# Designing a nanobody against a DUF1285 protein

An arginine stands in a loop of this target, a DUF1285 domain-containing protein from Bacillota, just ahead of a helix bearing hydrophobic side chains. It offers a binder both a positive charge and a long, partly nonpolar stem.

Target sequence: MYITEIKIGRDGKWYANGNEMFRLPIVNLFARHLERDENGGYYIHLREETFPVVVEDAPFYAIGIDESQEDLTLVFHDRQEMKITEPMKIHFVGDVPYITFRWEGDTRLSRGVYWRMSEYFEQRGDDIYIVPPKKN

Starting nanobody: EVQLLESGGGLVQPGGSLRLSCAASGRTSLILLMAWFRQAPGKERELVSEITIDGDTNYADSVKGRFTISRDNSKNTLYLQMNSLKPEDTAVYYCNAPPFYSRSGFEYWGQGTLVTVSS

This is the structural model for those sequences.
């Protein structure tokens, strides 16, 4: 069986030939190797293989928050983590909130994360920012 | 279209060491995760350790600090260094290479190699 399509769905899940990828070490591996070309196309390069990736909405999804540290840390569907150490703009497409991990607006916030983050929101003009707690 | 062949099992005294190998052949370019499982008599098969092509590892709590998984990507060979062996480590050890996705019944498994830890 040949892999002809790898896709990140609107649900943030990864699919190979229409089948969900459940092996988290592989999903995490793919997500960490995700690249973007000059034309906005996504792909993975591992060893001698290159896999085009279809992204239906955003390549990354923040589904959780880790508040056990001094920093505000987001947890992604693919198990990557993102520390928010500086004010970060929320990009809205309609009512859907996105933030920046690697490429502008590339990370969708789940509804739950968005609401739990509200205590860190700060209006700056027409924009909303996530402002992490100050150290000291 | 991937074949996995384990070797290195045997009889060893408690406190001893063994090194298991698993040679992969066929379409190995799609093997991004390899694992060791074991099955003791009367027990269910359990994950011992796994390693990605990038070298990211996970270990079962029962073997942490005693077992070391590694792989040689140029030879498509998986290793398990087992030190400080205990009688409870007695099992058939299996090499595993799952596919990218959760398609039941299409994981690649070796035939197993027996490890017996006995005084």
């Amino acid at each position: 069986m040949y892999i002809t399509e790898i896709k990140i769905g609107r649900d943030g899940k990864w699919y190979a030939n229409g089948n969900e990828m459940f092996r988290l070490p592989i999903v995490n591996l793919f997500a960490r190797h995700l690249e973007r070309d000059e034309n906005g196309g996504y792909y993975i390069h591992l060893r001698e293989e290159t896999f085009p990736v279809v992204v239906e909405d955003a390549p990354f999804y923040a589904i959780g928050i880790d508040e056990s540290q001094e920093d505000l840390t987001l947890v992604f569907h693919d198990r990557q983590e993102m520390k928010i150490t500086e004010p970060m703009k929320i990009h809205f497409v309609g009512d859907v909130p996105y933030i920046t991990f690697r490429w502008e607006g590339d990370t969708r916030l789940s509804r739950g994360v968005y609401w739990r983050m509200s205590e860190y929101f700060e209006q700056r003009g027409d924009d909303i920012y996530i402002v992490p707690p100050k150290k000291n | 279209e991937v074949q996995l062949l384990e070797s290195g099992g045997g009889l060893v005294q408690p406190g001893g060491s063994l090194r298991l190998s698993c040679a992969a052949s066929g379409r190995t370019s799609l093997i991004l995760l390899m694992a060791w499982f074991r099955q003791a008599p009367g027990k269910e098969r359990e994950l011992v350790s796994e390693i990605t092509i990038d070298g990211d590892t996970n270990y079962a709590d029962s073997v942490k600090g005693r077992f070391t998984i590694s792989r040689d990507n140029s030879k498509n060979t998986l290793y398990l260094q087992m030190n400080s062996l205990k009688p409870e480590d007695t099992a058939v050890y299996y090499c595993n290479a799952p596919p990218f996705y959760s398609r039941s019944g299409f994981e690649y498994w070796g035939q197993g190699t027996l490890v017996t830890v006995s005084s």

All structures and outcomes here are computed, and no experiment has confirmed them. Each step makes swaps in the template, the best design so far, and is compared with it. Numbering runs sequentially along each chain, not by an antibody scheme.

## CDR3 and the helical face

Problem: What does Ser102Leu do in the binder's CDR3 loop?

Solution: Predicted affinity is higher, so Leu102 joins the template. Ser102 hydrogen-bonds to target Glu20 and touches Phe22, whereas leucine finds no lasting partner. Elsewhere, binder Leu33 and Asn96 engage target Arg23, and binder Leu30 reaches target Ile3. The benefit probably comes from this rearrangement.

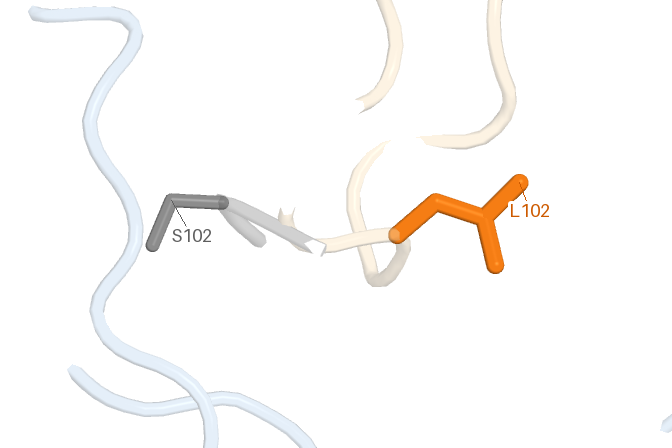
Ser102Leu, with no target residue near enough to draw; close-ups show old side chains in gray, new ones in orange and target residues in blue. Each close-up shows one of several predicted models, with close polar atoms joined by dashes; the text counts only contacts that most of the models share.

Problem: How does Leu33His fare in CDR1?

Solution: Predicted affinity is far lower, and the swap is dropped. Leu33 lies against target Arg23, Pro25 and Ile26, but with histidine the binder cannot be placed reliably. A polar ring probably suits this largely nonpolar surface poorly.

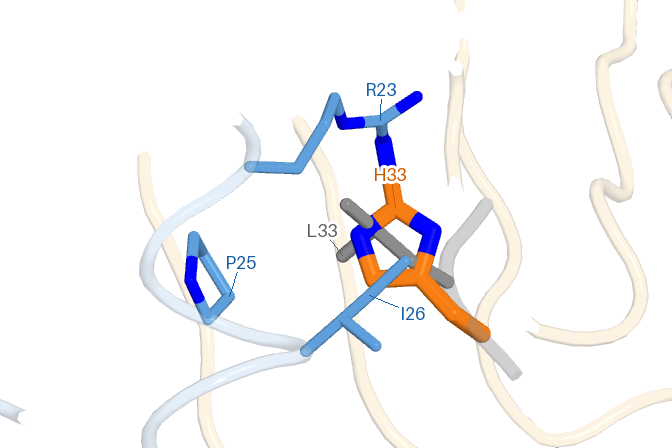
Leu33His with target Arg23, Pro25 and Ile26.

Problem: What follows from Thr52Tyr + Phe100Leu, in CDR2 and CDR3?

Solution: The template stays, because predicted affinity is much lower. Thr52 rests on target Pro25, and Phe100 on target Ile3, Ile6, Ile26 and Phe30. The variant has no trustworthy pose. Tyrosine may be too bulky beside the proline, though this step cannot separate the swaps.

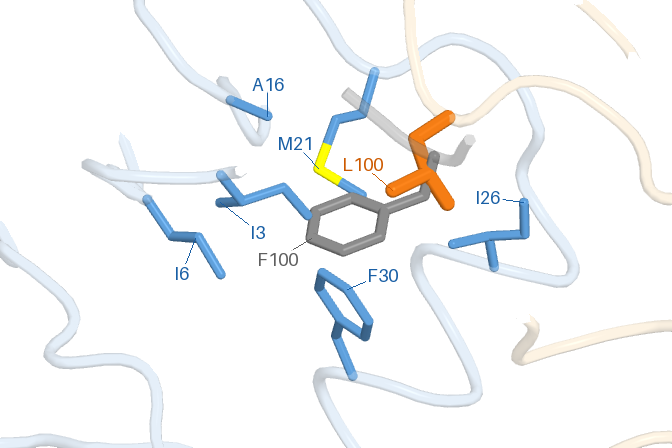
Phe100Leu with target Ile3, Ile6, Ile26 and Phe30.

## The target's N-terminal end

Problem: What if CDR3 takes Phe100Met + Phe106Ala?

Solution: Predicted affinity is about the same, and neither is kept. Met100 only grazes target Met1 and Ile3, and Ala106 gives up the phenylalanine's contact with target Arg23. Binder Glu107 gains a salt bridge to that arginine, which may offset the lost packing.

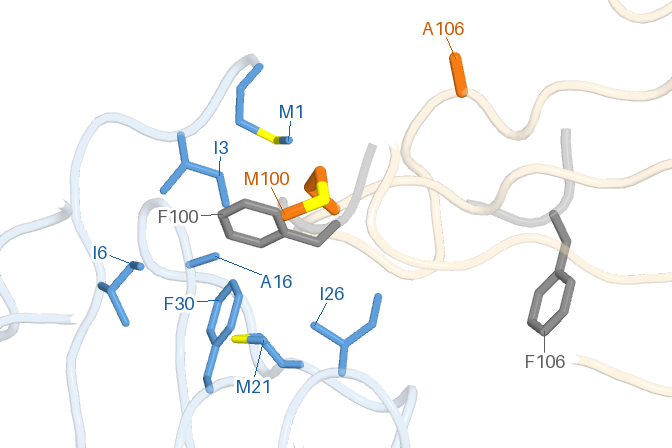
Phe100Met + Phe106Ala with target Met1, Ile3, Ile26 and Phe30.

Problem: Does reversing a CDR3 charge with Arg103Glu matter?

Solution: Predicted affinity hardly moves, leaving the template as it is. Arg103 touches target Asn19, while glutamate just brushes target Tyr2. Neither forms a salt bridge, which may be why charge counts for little here.

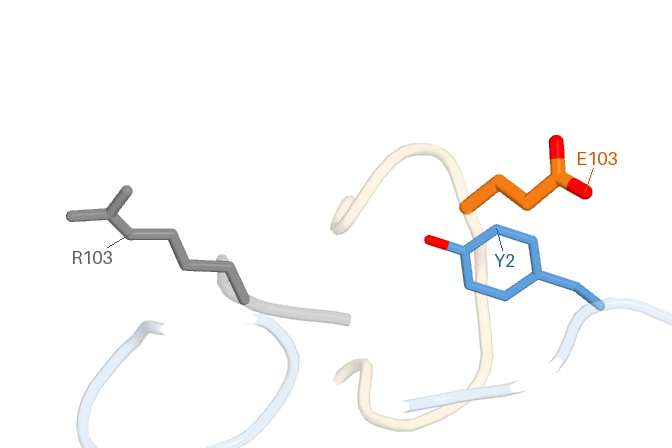
Arg103Glu with target Tyr2.

Problem: What happens with Ser29Gly + Arg103Glu, which adds a CDR1 swap?

Solution: This pair gives higher predicted affinity and becomes the template. Gly29 loses serine's faint contact with target Arg47, and the pose shifts. Glu103 trades target Asn19 for a backbone hydrogen bond with Met1, while binder Leu30 moves from target Ile3 to Arg47 and Glu49. Since Arg103Glu alone was neutral, glycine seems to matter, by itself or with the glutamate, perhaps by letting CDR1 bend differently.

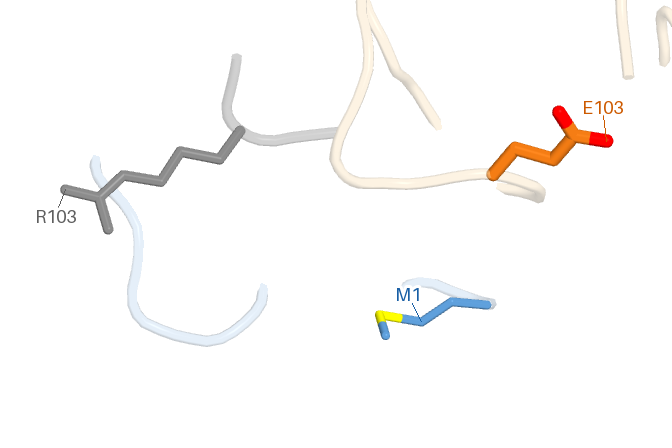
Arg103Glu with target Met1.

## The hydrophobic patch and Arg23

Problem: What comes of Leu32Trp + Glu50Trp, in CDR1 and CDR2?

Solution: Predicted affinity ends up far lower, and both are discarded. Trp32 keeps leucine's contacts with target Leu29, Phe30 and Leu46 and adds Ile26, Glu49 and Phe51. Trp50 still touches target Pro25 but loses the salt bridge to Arg23. Binder Thr52 and Ile53 also lose contact with the helix. The missing charge, the added bulk or both could be responsible.

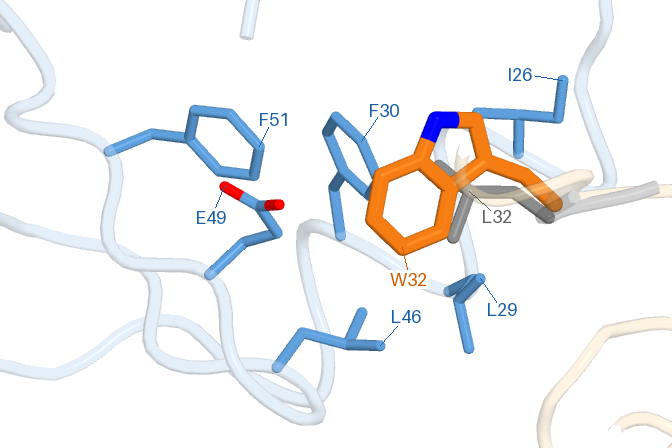
Leu32Trp with target Ile26, Leu29, Phe30, Leu46, Glu49 and Phe51.

Problem: How does CDR3 respond to Pro98Ile + Phe100Leu?

Solution: Predicted affinity is higher, and both swaps are carried forward. Ile98 retains proline's contact with target Arg23 and adds Ile26. Leu100 keeps target Phe30 but leaves Ile3 for Glu49 and Phe51. The aliphatic pair may fit this patch more closely, though neither can be credited alone. Leucine's acceptance here casts suspicion on Tyr52 in the earlier pair, although the template has since changed.

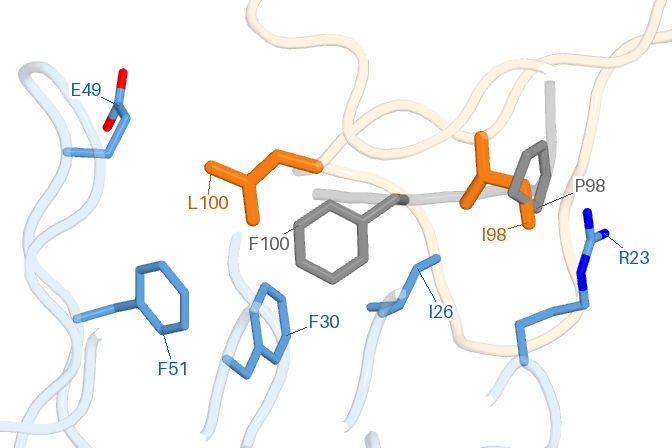
Pro98Ile + Phe100Leu with target Arg23, Ile26, Phe30, Glu49 and Phe51.

Problem: What does the more polar Ile98Gln do?

Solution: It leaves predicted affinity essentially unchanged, so isoleucine stays. Glutamine reaches the same target residues, Arg23 and Ile26, although binder Asn96 loses its hydrogen bond to Arg23. The position apparently need not be strictly hydrophobic.

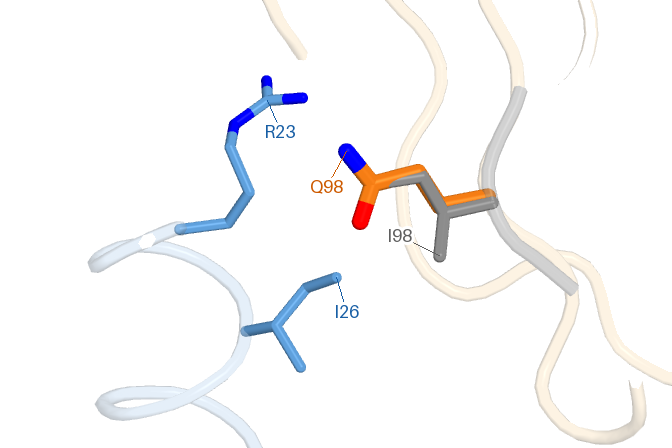
Ile98Gln with target Arg23 and Ile26.

Problem: Where do the aromatic swaps Leu32Tyr + Ile98Phe lead?

Solution: They lead to lower predicted affinity and are set aside. Phe98 keeps isoleucine's partners. Tyr32 retains target Ile26, Leu29 and Phe30, adds Leu46 and hydrogen-bonds to Glu49. Meanwhile, binder Leu100 and Tyr101 lose their hold on that glutamate. Tyr32 may displace them, but Phe98 could share the blame.

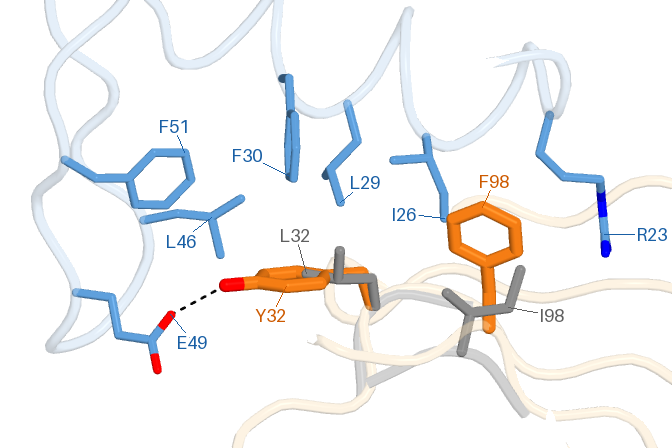
Leu32Tyr + Ile98Phe with target Arg23, Ile26, Leu29, Phe30 and Glu49.

## Around Arg47 and along CDR3

Problem: What is the effect of Ile53Leu + Glu103Lys, in CDR2 and CDR3?

Solution: Predicted affinity is comparable, and the template stands. Leu53 loses target Leu29 but preserves the contacts with Leu46 and Arg47, including a backbone hydrogen bond to the latter. Lys103, like glutamate, only skims the target's N-terminus, again suggesting little charge preference.

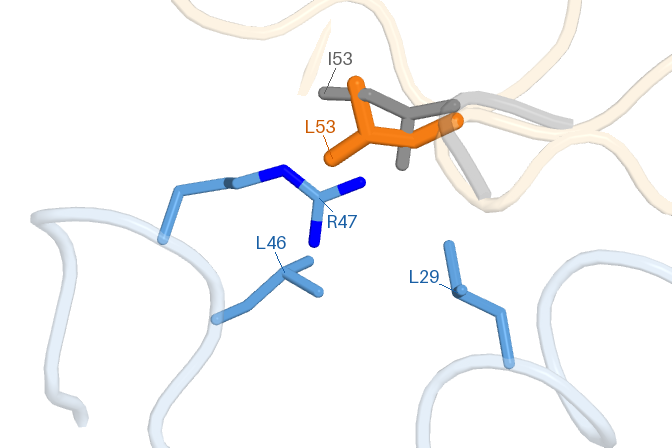
Ile53Leu with target Leu29, Leu46 and Arg47.

Problem: How about Ile98His + Ser104Thr, both in CDR3?

Solution: No clear change in predicted affinity results, and neither is retained. His98 keeps target Arg23 and Ile26 and hydrogen-bonds to the arginine, while binder Asn96 loses its own bond there. One bond may simply replace the other. Position 104 has no persistent partner before or after.

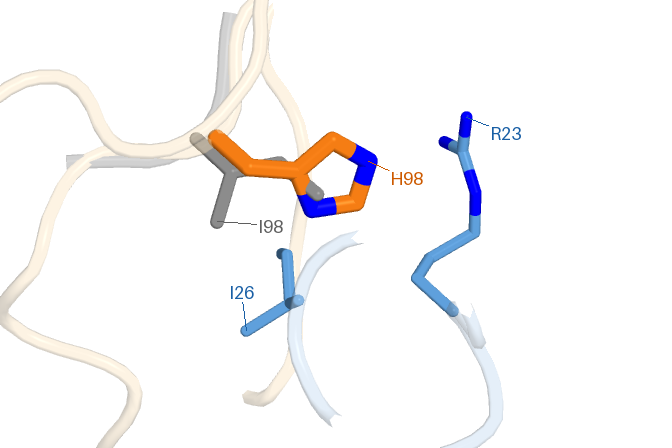
Ile98His with target Arg23 and Ile26.

Problem: What do Ile53Met + Ile98Arg do together?

Solution: Predicted affinity is lower, so both isoleucines remain. Met53 still touches target Leu29, Leu46 and Arg47 but lacks the backbone hydrogen bond, and binder Asp54 loses its salt bridge to Arg47. Arg98 keeps isoleucine's partners while bringing a positive charge close to target Arg23. Repulsion there and a looser CDR2 are both plausible causes.

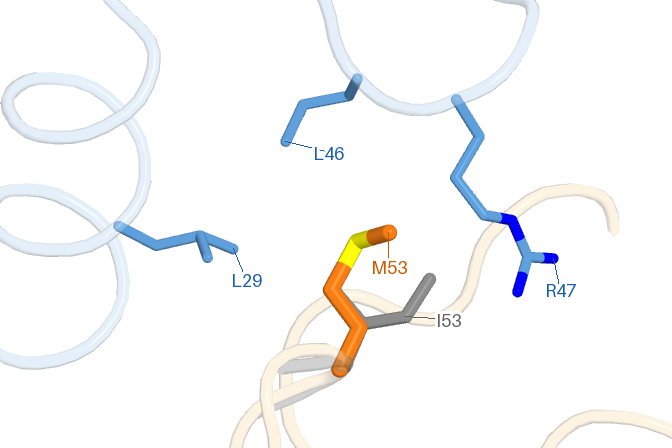
Ile53Met with target Leu29, Leu46 and Arg47.

Problem: What does Ser104Thr do on its own?

Solution: Predicted affinity holds level, and serine stays. Serine has no regular partner, and threonine's extra methyl group brings only glancing contact with target Met1, Ile3 and Asn17, probably too little to matter.

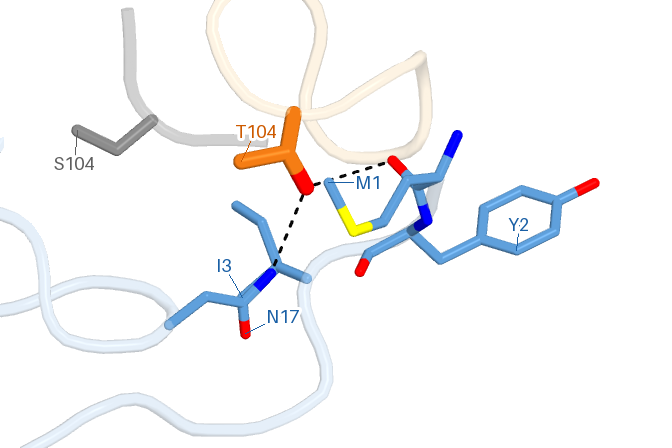
Ser104Thr with target Met1, Tyr2, Ile3 and Asn17.

## Glu49 and the helix

Problem: How does Tyr101Leu play out in CDR3?

Solution: The variant roughly matches the template in predicted affinity and is not adopted. Tyr101 leans on target Glu49 and hydrogen-bonds to it. Leucine does neither, though binder Leu102 now reaches target Ile3. The tyrosine's contacts appear dispensable, or at least replaceable.

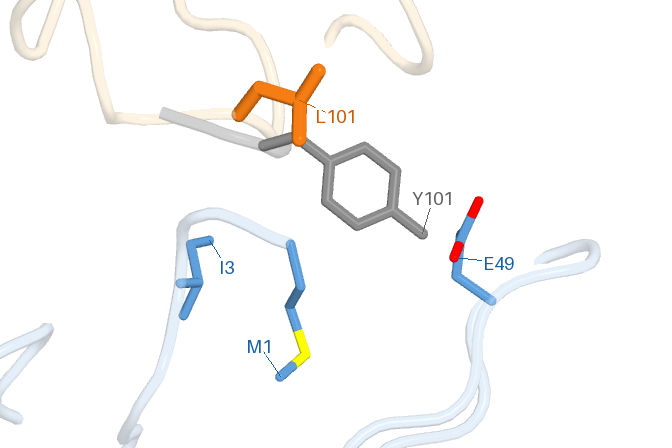
Tyr101Leu with target Met1, Ile3 and Glu49.

Problem: What happens when CDR1 takes Leu32Arg + Leu33Val?

Solution: Predicted affinity is far lower, and the leucines stay. Together they cover target Arg23, Pro25, Ile26, Leu29 and Phe30, and without them no dependable pose emerges. Arginine would put a charge on a greasy surface, and valine may be too short, but their effects are not separated.

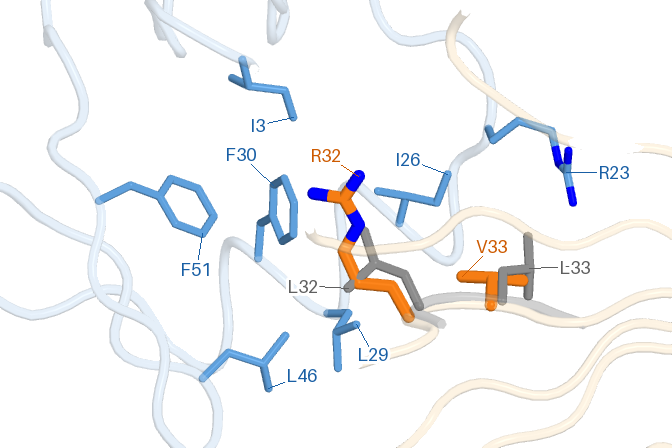
Leu32Arg + Leu33Val with target Arg23, Ile26, Leu29 and Phe30.

Problem: What results from Thr52Gly + Tyr101Asn, in CDR2 and CDR3?

Solution: Much lower predicted affinity rules this pair out. Gly52 loses target Pro25, and Asn101 loses target Glu49. Tyr101Leu shed the same Glu49 contacts without clear cost, so glycine is the likelier cause, perhaps by leaving a gap or loosening CDR2. An effect of asparagine remains possible.

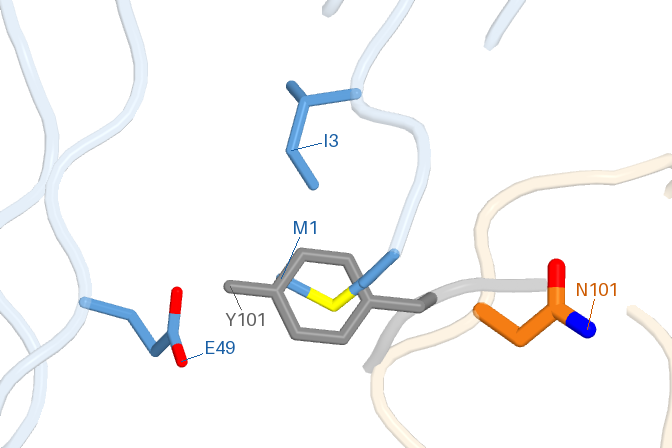
Tyr101Asn with target Met1, Ile3 and Glu49.

## The whole interface

The best design carries Ser29Gly + Pro98Ile + Phe100Leu + Ser102Leu + Arg103Glu. Its predicted affinity is far higher than the starting nanobody's, and its interface is modelled with confidence.

Final nanobody: EVQLLESGGGLVQPGGSLRLSCAASGRTGLILLMAWFRQAPGKERELVSEITIDGDTNYADSVKGRFTISRDNSKNTLYLQMNSLKPEDTAVYYCNAIPLYLESGFEYWGQGTLVTVSS

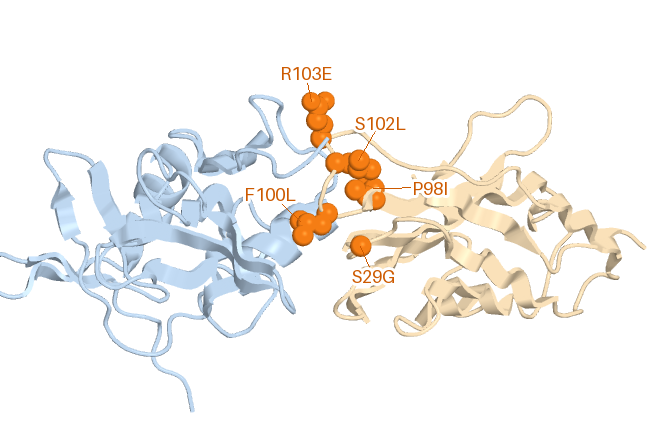
The final complex, with the target in pale blue, the binder in pale orange and side chains that differ from the start as orange spheres.

The predictions favor moderately sized side chains over the target's helix. Binder Leu32 and Leu33 cover target Pro25, Ile26, Leu29 and Phe30, with Thr52 against the proline. Binder Ile53, or a leucine there, meets target Leu46 and Arg47, and binder Leu100 reaches target Phe30 and Phe51.

Around this patch, the favored design sets acids against the target's arginines: Glu50 and Glu107 at Arg23, Asp54 and Asp56 at Arg32, and Asp54 also at Arg47. Most of these pairings were never varied. Binder position 98 accepts isoleucine, glutamine or histidine, and positions 101, 103 and 104 tolerate some variety. Gly29 and Leu102 seem to help indirectly.

The predictions argue against histidine at binder position 33. Less firmly, since these came in pairs, they disfavor aromatic or charged residues at 32, valine at 33, tyrosine or glycine at 52, losing the acid at 50, and a positive charge beside target Arg23.